# Nanobody replacements against peptidyl-prolyl cis-trans isomerase

Target, peptidyl-prolyl cis-trans isomerase: MEITQTTIEVIKPGDGVNFPSAGDIVTLHYIGTLTDGKVFDSTRDRNSPLTMRIGVGQVIIGLDNAILLMSLGARCRLEIPAHDAYGSRGAGTAIPPNAALIYDVELLGIKQ

Starting nanobody, numbered sequentially along the chain: EVQLVESGGGLVQAGGSLRLSCVASGIDISGHTLAWYRQPPGNERDWVATILNSLSLQADSVKGRFTVSRDNAKNTLYLQMNSLEPEDTATYYCWDHNKKIWGQGTLVTVSS

The two are predicted to dock like this:
């Protein structure tokens, strides 16, 4: 499977009204996997949603951009190529060089 | 002065197609989150589609029929509307989420 561009597929639609702006604080659940299905991180496994500032480059660009399109309550599957993720360097021991990533992400909250 | 100006609306028969344009002036829309909304007669404004860079997402009611796109060199947002139904009758508005600016709207009437 070759992932050349970040793509977004809706699993559960959001409210179509409340969209985050860059700089907002969002609350997310996510499961991140490699293309072979290996989970490298999951807020669901630890029962602890992530709270973070979106649209400001604090996460990989594929995730940062995709969440800005999601309305409150949406759950989406993202396919993110390495150049929108960790690139040729990878990240630690969990993300090898040139890895494309798959996210299942749910937008639980937006605070401006 | 910053403006968004929609065009391309009109009267079309069910099953037909229209292409809407939204030209921005006074700002560069590159990198902005842009959207189309619509307001059916006597109803509230509903979200139609959003685009950020190459990523886009559409409301379920228009999925597979409408395609949002952009041309940054022309500072223009597009909405290609295919397989139009009478329920698509509405005033269509362009929205720049980064600047919180609406266009003036363009009326689409779909007759049976």
């Amino acid at each position: 499977m070759e992932i050349t561009q970040t793509t977004i597929e809706v699993i559960k639609p959001g409210d179509g009204v409340n969209f985050p702006s860059a700089g907002d604080i969002v609350t997310l659940h996510y499961i991140g996997t490699l293309t072979d299905g290996k989970v490298f991180d999951s807020t669901r496994d630890r029962n602890s949603p992530l709270t973070m500032r979106i649209g400001v480059g604090q996460v990989i660009i594929g995730l940062d951009n995709a969440i800005l399109l999601m309305s409150l309550g949406a759950r989406c599957r993202l396919e993110i190529p390495a150049h929108d993720a960790y690139g040729s360097r990878g990240a630690g021991t969990a993300i090898p060089p040139n890895a494309a990533l798959i996210y299942d992400v749910e937008l639980l909250g937006i605070k401006q | 002065e910053v403006q968004l100006v929609e065009s391309g609306g009109g009267l079309v028969q069910a099953g037909g197609s229209l292409r809407l344009s939204c030209v921005a002036s006074g700002i560069d829309i590159s990198g902005h989150t842009l959207a189309w909304y619509r307001q059916p007669p006597g109803n509230e404004r509903d979200w139609v589609a959003t685009i950020l860079n190459s990523l886009s997402l559409q409301a379920d009611s228009v999925k597979g029929r409408f395609t949002v796109s952009r041309d940054n060199a022309k500072n223009t947002l597009y909405l290609q509307m295919n397989s139009l139904e009478p329920e698509d009758t509405a005033t269509y508005y362009c929205w720049d989420h980064n600047k919180k600016i609406w266009g003036q709207g363009t009326l689409v009437t779909v007759s049976s």

All structures and outcomes here are computed predictions, and none is an experimental measurement.

## Mutant 1: S54T

Binder Ser54, in CDR2, only grazes Gln5 in a target loop. What happens when threonine adds a methyl group here?

Result: Predicted binding is essentially unchanged, and the starting design stays. Thr54 makes no lasting contact with the target, so this position probably contributes little.

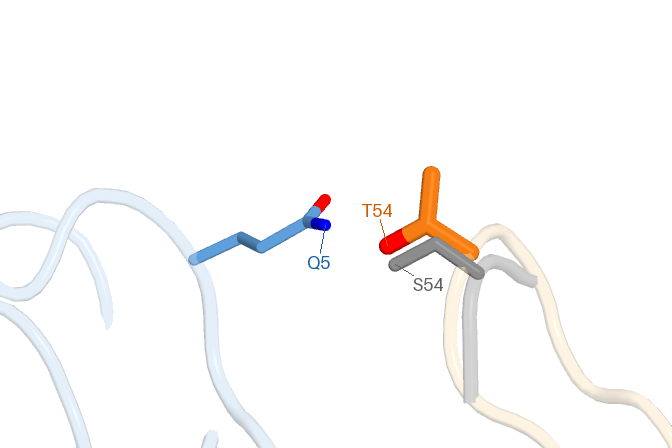
S54T is shown near target Gln5, with the old side chain in gray, the new one in orange and target residues in blue. Dashes in these pictures mark polar contacts in a single prediction; the discussion ignores those that don't recur across predictions.

## Mutant 2: S56R

Binder Ser56, also in CDR2, brushes target Ile8 and Leu69. How does a long, positively charged arginine fare in its place?

Result: The mutant is predicted to bind much more weakly and is dropped. Arg56 brushes the same residues, so the contacts do not explain the loss. Its bulk or charge may be hard to accommodate beside these nonpolar side chains.

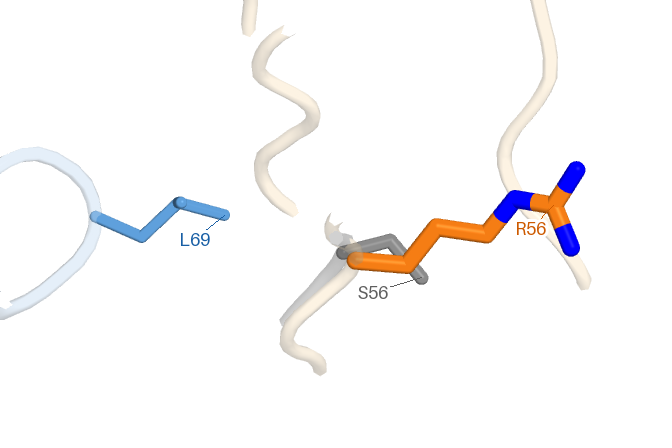
S56R is shown with target Leu69.

## Mutant 3: L52T

Leu52, in the binder's CDR2, rests against Asn65, Leu68 and Leu69 on a target helix. What does the shorter, more polar threonine do here?

Result: This is a predicted loss, and Leu52 stays. Thr52 still meets Asn65 and Leu69 but does not reach Leu68, while binder Thr50 picks up contact with Leu69. Threonine probably covers the helix less well than leucine.

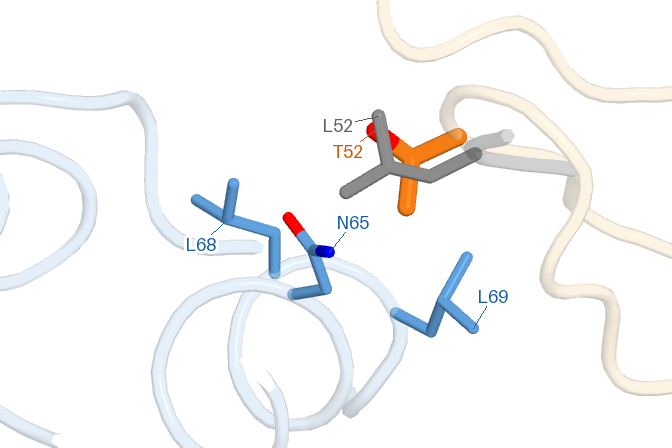
L52T is shown with target Asn65, Leu68 and Leu69.

## Mutant 4: H97K

Binder His97, in CDR3, lies against Phe19 and Ser21 in a target loop. It hydrogen-bonds to Ser21 and to the backbone of Phe19 and Pro20. What follows from exchanging its ring for lysine?

Result: The mutant is predicted to bind much more tightly and becomes the best design so far. Lys97 keeps the hydrogen bond to the Pro20 backbone and touches Ser21, but gives up histidine's other contacts. Elsewhere, binder Thr50 meets target Leu69, and binder Lys100 loses its hydrogen bond to Ser21.

With hydrogen bonds lost, the contacts alone do not explain the gain. A charged amine on a long, flexible chain may suit the loop's backbone carbonyls better than a rigid ring does.

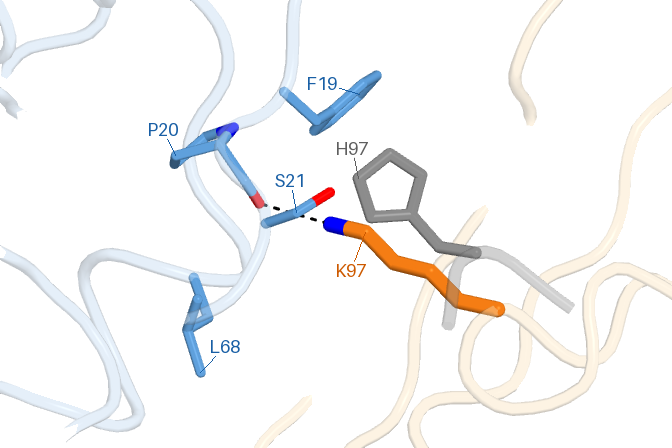
H97K is shown with target Phe19, Pro20, Ser21 and Leu68.

## Mutant 5: S56T

In the design carrying H97K, binder Ser56 still sits at the fringe of target Ile8 and Leu69. What is the effect of threonine, which keeps the hydroxyl and adds a branch?

Result: The predicted stability of the complex is about the same, so Ser56 is kept. Thr56 touches those residues just as lightly. Binder Lys97 gains a hydrogen bond to the target's Leu68 backbone but moves off Ser21, while binder Trp47 loses target Gly16 and binder Leu57 loses target Val10. Position 56 seems to tolerate a small addition, though not arginine.

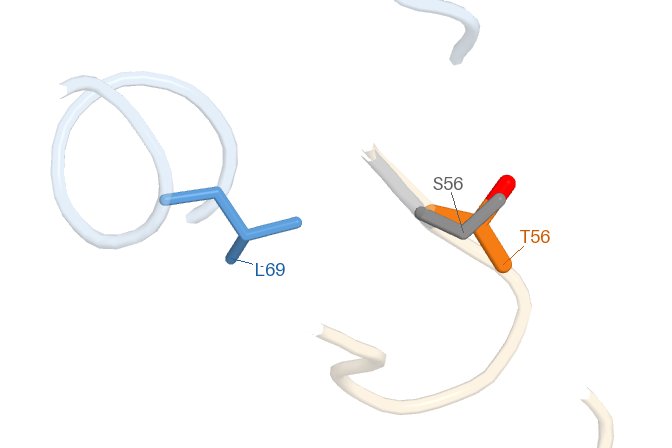
S56T is shown with target Leu69.

## Mutant 6: L52Y

In the best design so far, binder Leu52 contacts target Asn65 and Leu69. How does tyrosine's aromatic ring fare against this helix?

Result: The replacement is predicted to destabilize the complex greatly and is set aside. The mutant cannot be placed reliably on the target, so its contacts are unknown. The ring may be too large for the space leucine fills.

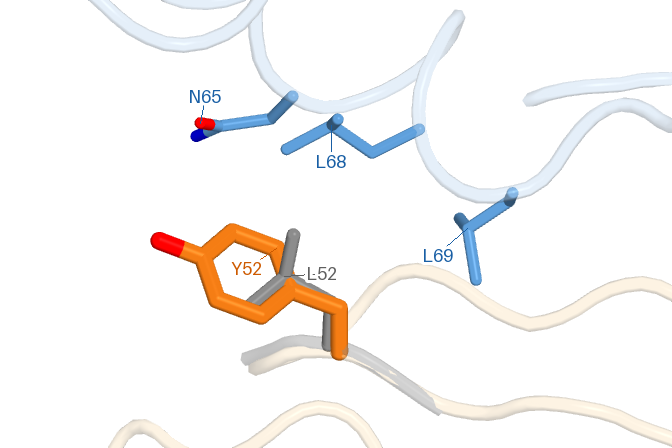
L52Y is shown with target Asn65, Leu68 and Leu69.

## Mutant 7: K97N

Binder Lys97 hydrogen-bonds to the backbone of target Pro20 and leans on Ser21. What happens with asparagine, a shorter, neutral hydrogen-bond donor?

Result: A large predicted loss follows, and Lys97 stays. Asn97 only skims Pro20 and Ser21, without the hydrogen bond, and binder Asp60 loses contact with target Pro13. Polarity alone appears insufficient here, and lysine's reach, charge or both probably matter.

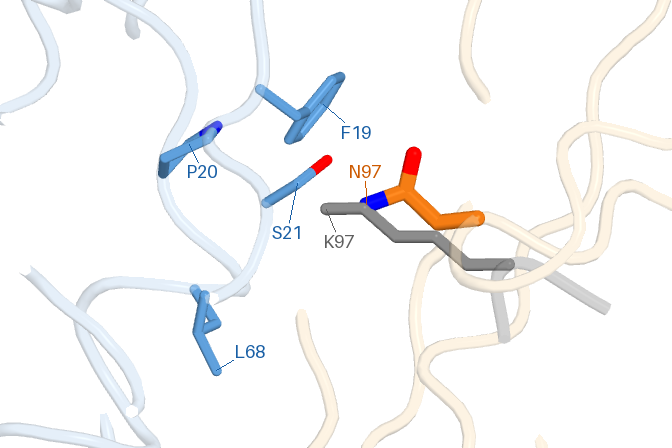
K97N is shown with target Phe19, Pro20, Ser21 and Leu68.

## Mutant 8: S54T

Binder Ser54 still makes only glancing contact with target Gln5. What does threonine do here now that the design carries H97K?

Result: There is no appreciable predicted change, and Ser54 remains. This time Thr54 lies against Gln5 and hydrogen-bonds to it. A bond at the interface's edge may gain little, because both partners could otherwise bond to water.

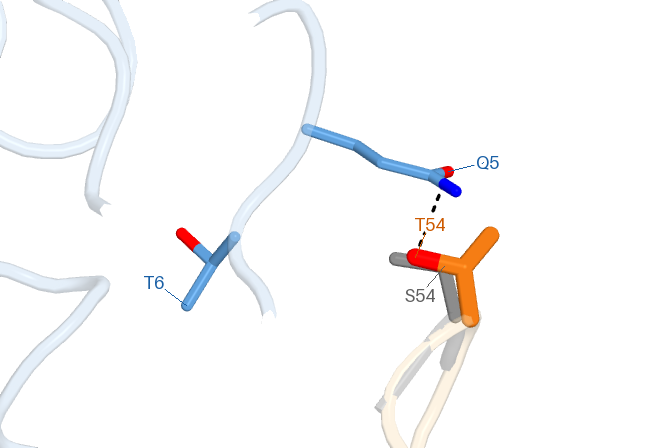
S54T is shown with target Gln5 and Thr6.

## Mutant 9: L57F

Binder Leu57, in CDR2, touches Ile8 and Val10 on a target strand and Leu69 on the helix. How does the larger phenylalanine suit these nonpolar neighbors?

Result: The mutant is predicted to bind far more weakly and is not kept. Its position on the target is too uncertain for contacts to be read. A rigid ring may not fit between strand and helix, however hydrophobic the surroundings.

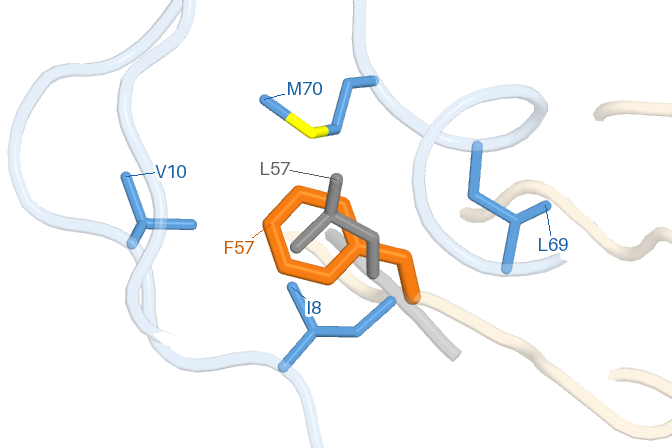
L57F is shown with target Ile8, Val10, Leu69 and Met70.

## Mutant 10: K97L

Binder Lys97 meets the target loop at Ser21 and through its hydrogen bond to the Pro20 backbone. What changes with a purely hydrocarbon leucine?

Result: The replacement is predicted to destabilize the complex sharply, so Lys97 is retained. Leu97 settles against target Phe19 instead, and binder Leu55 loses contact with target Thr7. Leucine's side chain cannot donate a hydrogen bond, and nonpolar contact with Phe19 apparently does not compensate.

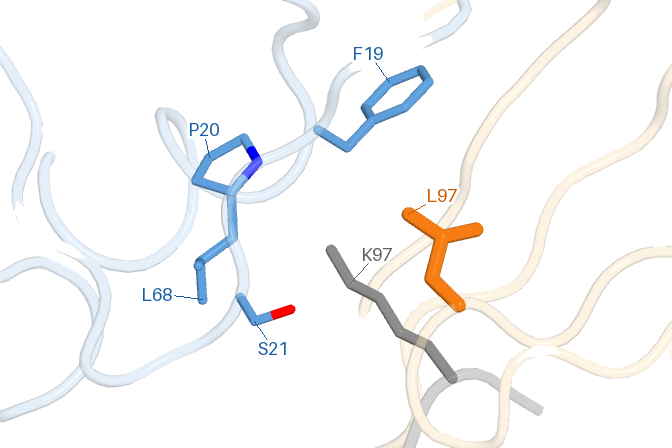
K97L is shown with target Phe19, Pro20, Ser21 and Leu68.

## Mutant 11: L52T

With H97K in place, binder Leu52 sits against target Asn65 and Leu69. How does threonine fare in this background?

Result: The predicted loss is large this time, and the mutant is discarded. Thr52 hardly reaches either residue, and binder Asp60 parts from target Pro13. Threonine again seems too short or too polar for the helix, and the nanobody may shift as a result.

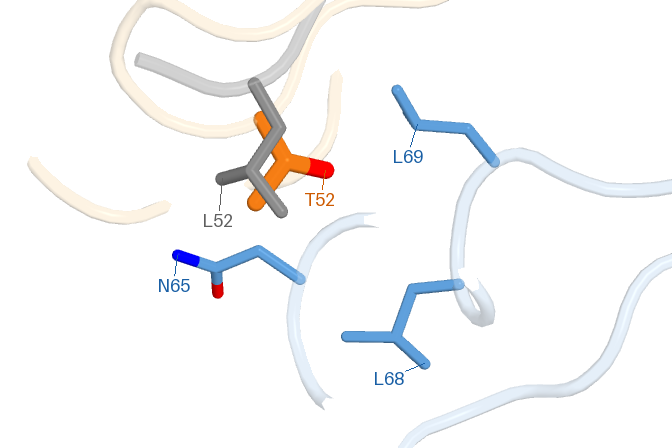
L52T is shown with target Asn65, Leu68 and Leu69.

## Mutant 12: L55G

Leu55, in the binder's CDR2, nestles among target Thr6, Thr7 and Ile8 on one side and Asn65 and Ala66 on the other. What happens when glycine removes the side chain?

Result: Much weaker binding is predicted, and Leu55 stays. No dependable arrangement of the complex emerges. Leucine probably anchors the nanobody between strand and helix, whereas glycine would leave that space empty and could also loosen CDR2.

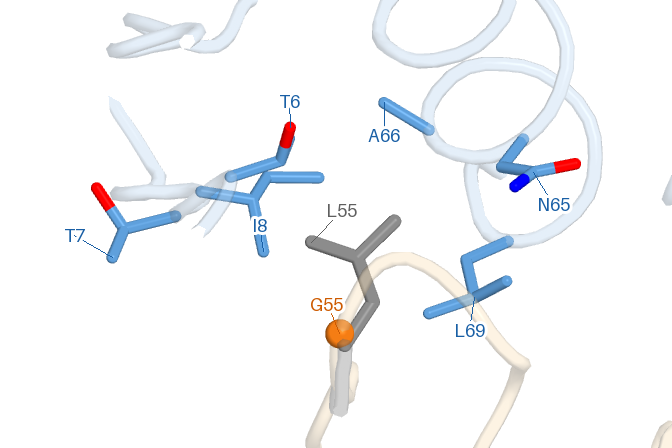
L55G is shown laid onto the earlier design's pose, with target Thr6, Thr7, Ile8, Asn65, Ala66 and Leu69.

## Mutant 13: L57N

Binder Leu57 makes nonpolar contact with target Ile8, Val10 and Leu69. What does asparagine, similar in size but polar, do here?

Result: The replacement is predicted to stabilize the complex, and H97K+L57N becomes the best design so far. Asn57 gives up Val10, keeps Ile8 and Leu69, and adds a hydrogen bond to the Leu69 backbone. It likely benefits from filling a similar space while satisfying an exposed backbone group at the end of the helix.

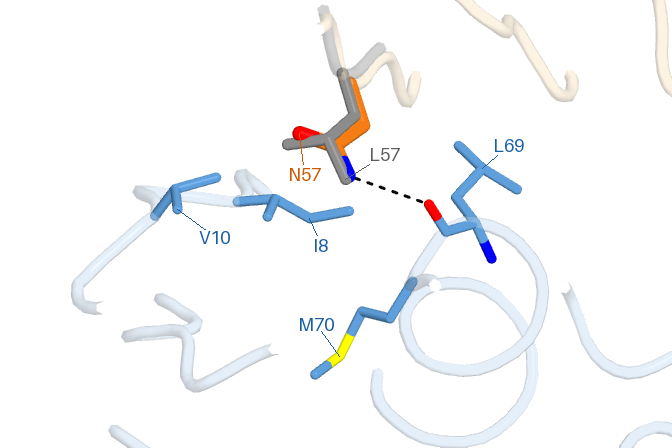
L57N is shown with target Ile8, Val10, Leu69 and Met70.

## Mutant 14: L55A

Binder Leu55 now touches target Thr6, Thr7, Ile8, Asn65, Ala66 and Leu69. What is the effect of alanine, which trims it to a methyl group?

Result: This is a large predicted loss, so Leu55 is kept. The modelled complex is too uncertain to show new contacts. Alanine lacks glycine's extra flexibility, which suggests that missing nonpolar bulk is the main problem in both mutants.

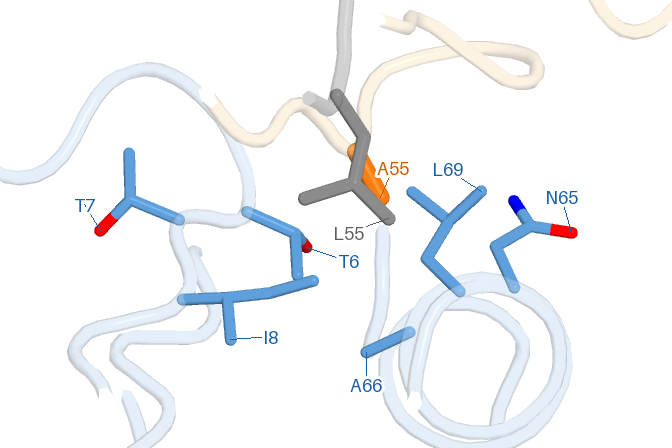
L55A is shown with target Thr6, Thr7, Ile8, Asn65, Ala66 and Leu69.

## Mutant 15: N57S

Binder Asn57 rests on target Ile8 and Leu69 and hydrogen-bonds to the Leu69 backbone. How does serine, a smaller polar residue, compare?

Result: The mutant is predicted to bind much more weakly, and Asn57 stays. Ser57 keeps the backbone hydrogen bond but loses the close fit against Ile8 and Leu69. The bond alone seems insufficient without a side chain that fills the space.

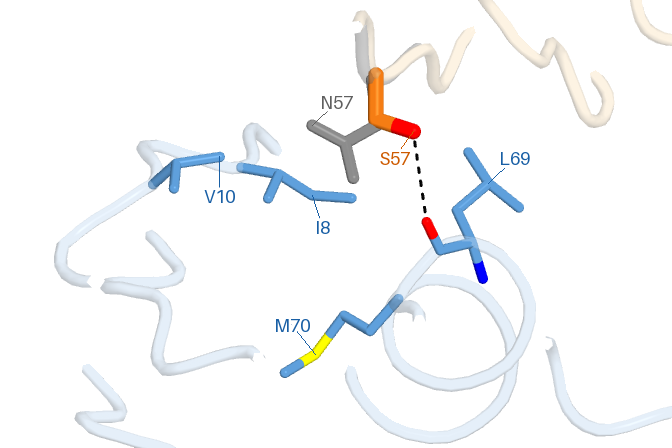
N57S is shown with target Ile8, Val10, Leu69 and Met70.

## Mutant 16: L52I

In the H97K+L57N design, binder Leu52 still meets target Asn65 and Leu69. What happens with isoleucine, which has the same atoms but branches nearer the backbone?

Result: The replacement is predicted to destabilize the complex and is not carried forward. Ile52 touches the same residues, so the contacts leave the loss unexplained. Its branching may match the helix surface less closely.

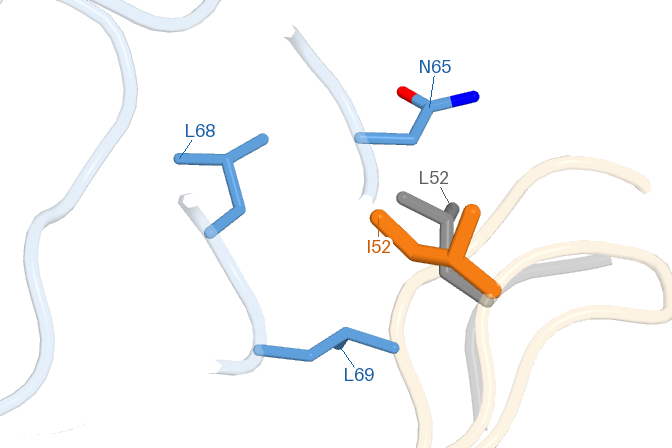
L52I is shown with target Asn65, Leu68 and Leu69.

## Mutant 17: L52F

Binder Leu52 lies against Asn65 and Leu69 on the target helix. How does phenylalanine, aromatic like tyrosine but without the hydroxyl, fare here?

Result: A large loss is predicted, and Leu52 remains. Phe52 contacts both residues, but binder Asn57 no longer fits closely against Leu69. The ring may disturb the neighboring CDR2 contacts, which suggests that bulk, more than the hydroxyl, also troubles tyrosine.

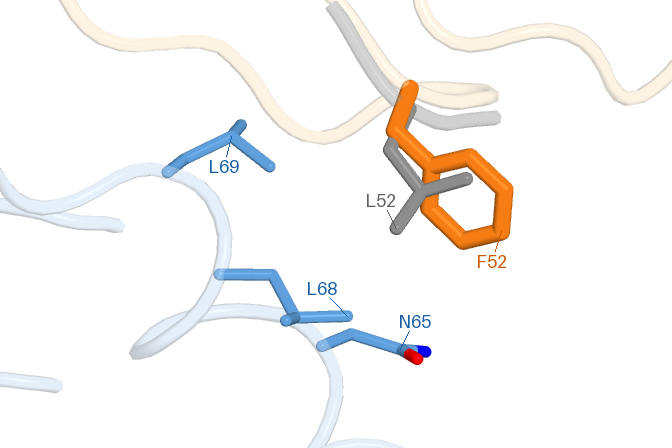
L52F is shown with target Asn65, Leu68 and Leu69.

## The final design

The best design overall is H97K+L57N. It is predicted to bind much more tightly than the starting nanobody, and its interface is modelled with confidence.

Final sequence: EVQLVESGGGLVQAGGSLRLSCVASGIDISGHTLAWYRQPPGNERDWVATILNSLSNQADSVKGRFTVSRDNAKNTLYLQMNSLEPEDTATYYCWDKNKKIWGQGTLVTVSS

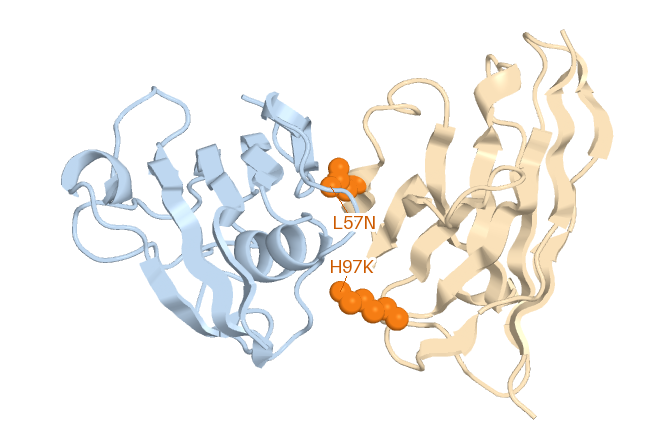
The whole final complex is shown with the target in pale blue, the binder in pale orange and the side chains changed by H97K+L57N as orange spheres.

## What this target wants from a binder

The predictions favor a closely fitting CDR2 against the target's strand around Ile8 and its helix from Asn65 to Leu69. Binder position 55 needs leucine's nonpolar bulk between them, and position 52 prefers leucine to shorter, differently branched or aromatic side chains. Position 57 does best with asparagine, which both fills its space and hydrogen-bonds to the target's Leu69 backbone.

At the target loop from Phe19 to Ser21, the predictions favor lysine at binder position 97, a long, charged donor that reaches the Pro20 backbone. Binder Trp47, against target Gly16 and Phe19, and binder Thr50, against target Leu69, also contribute contacts, though neither is tested by replacement. Binder positions 54 and 56 accept serine or threonine about equally.

The predictions argue against aromatic rings at binder positions 52 and 57, very small residues at 55 and 57, arginine at 56, and asparagine or leucine at 97.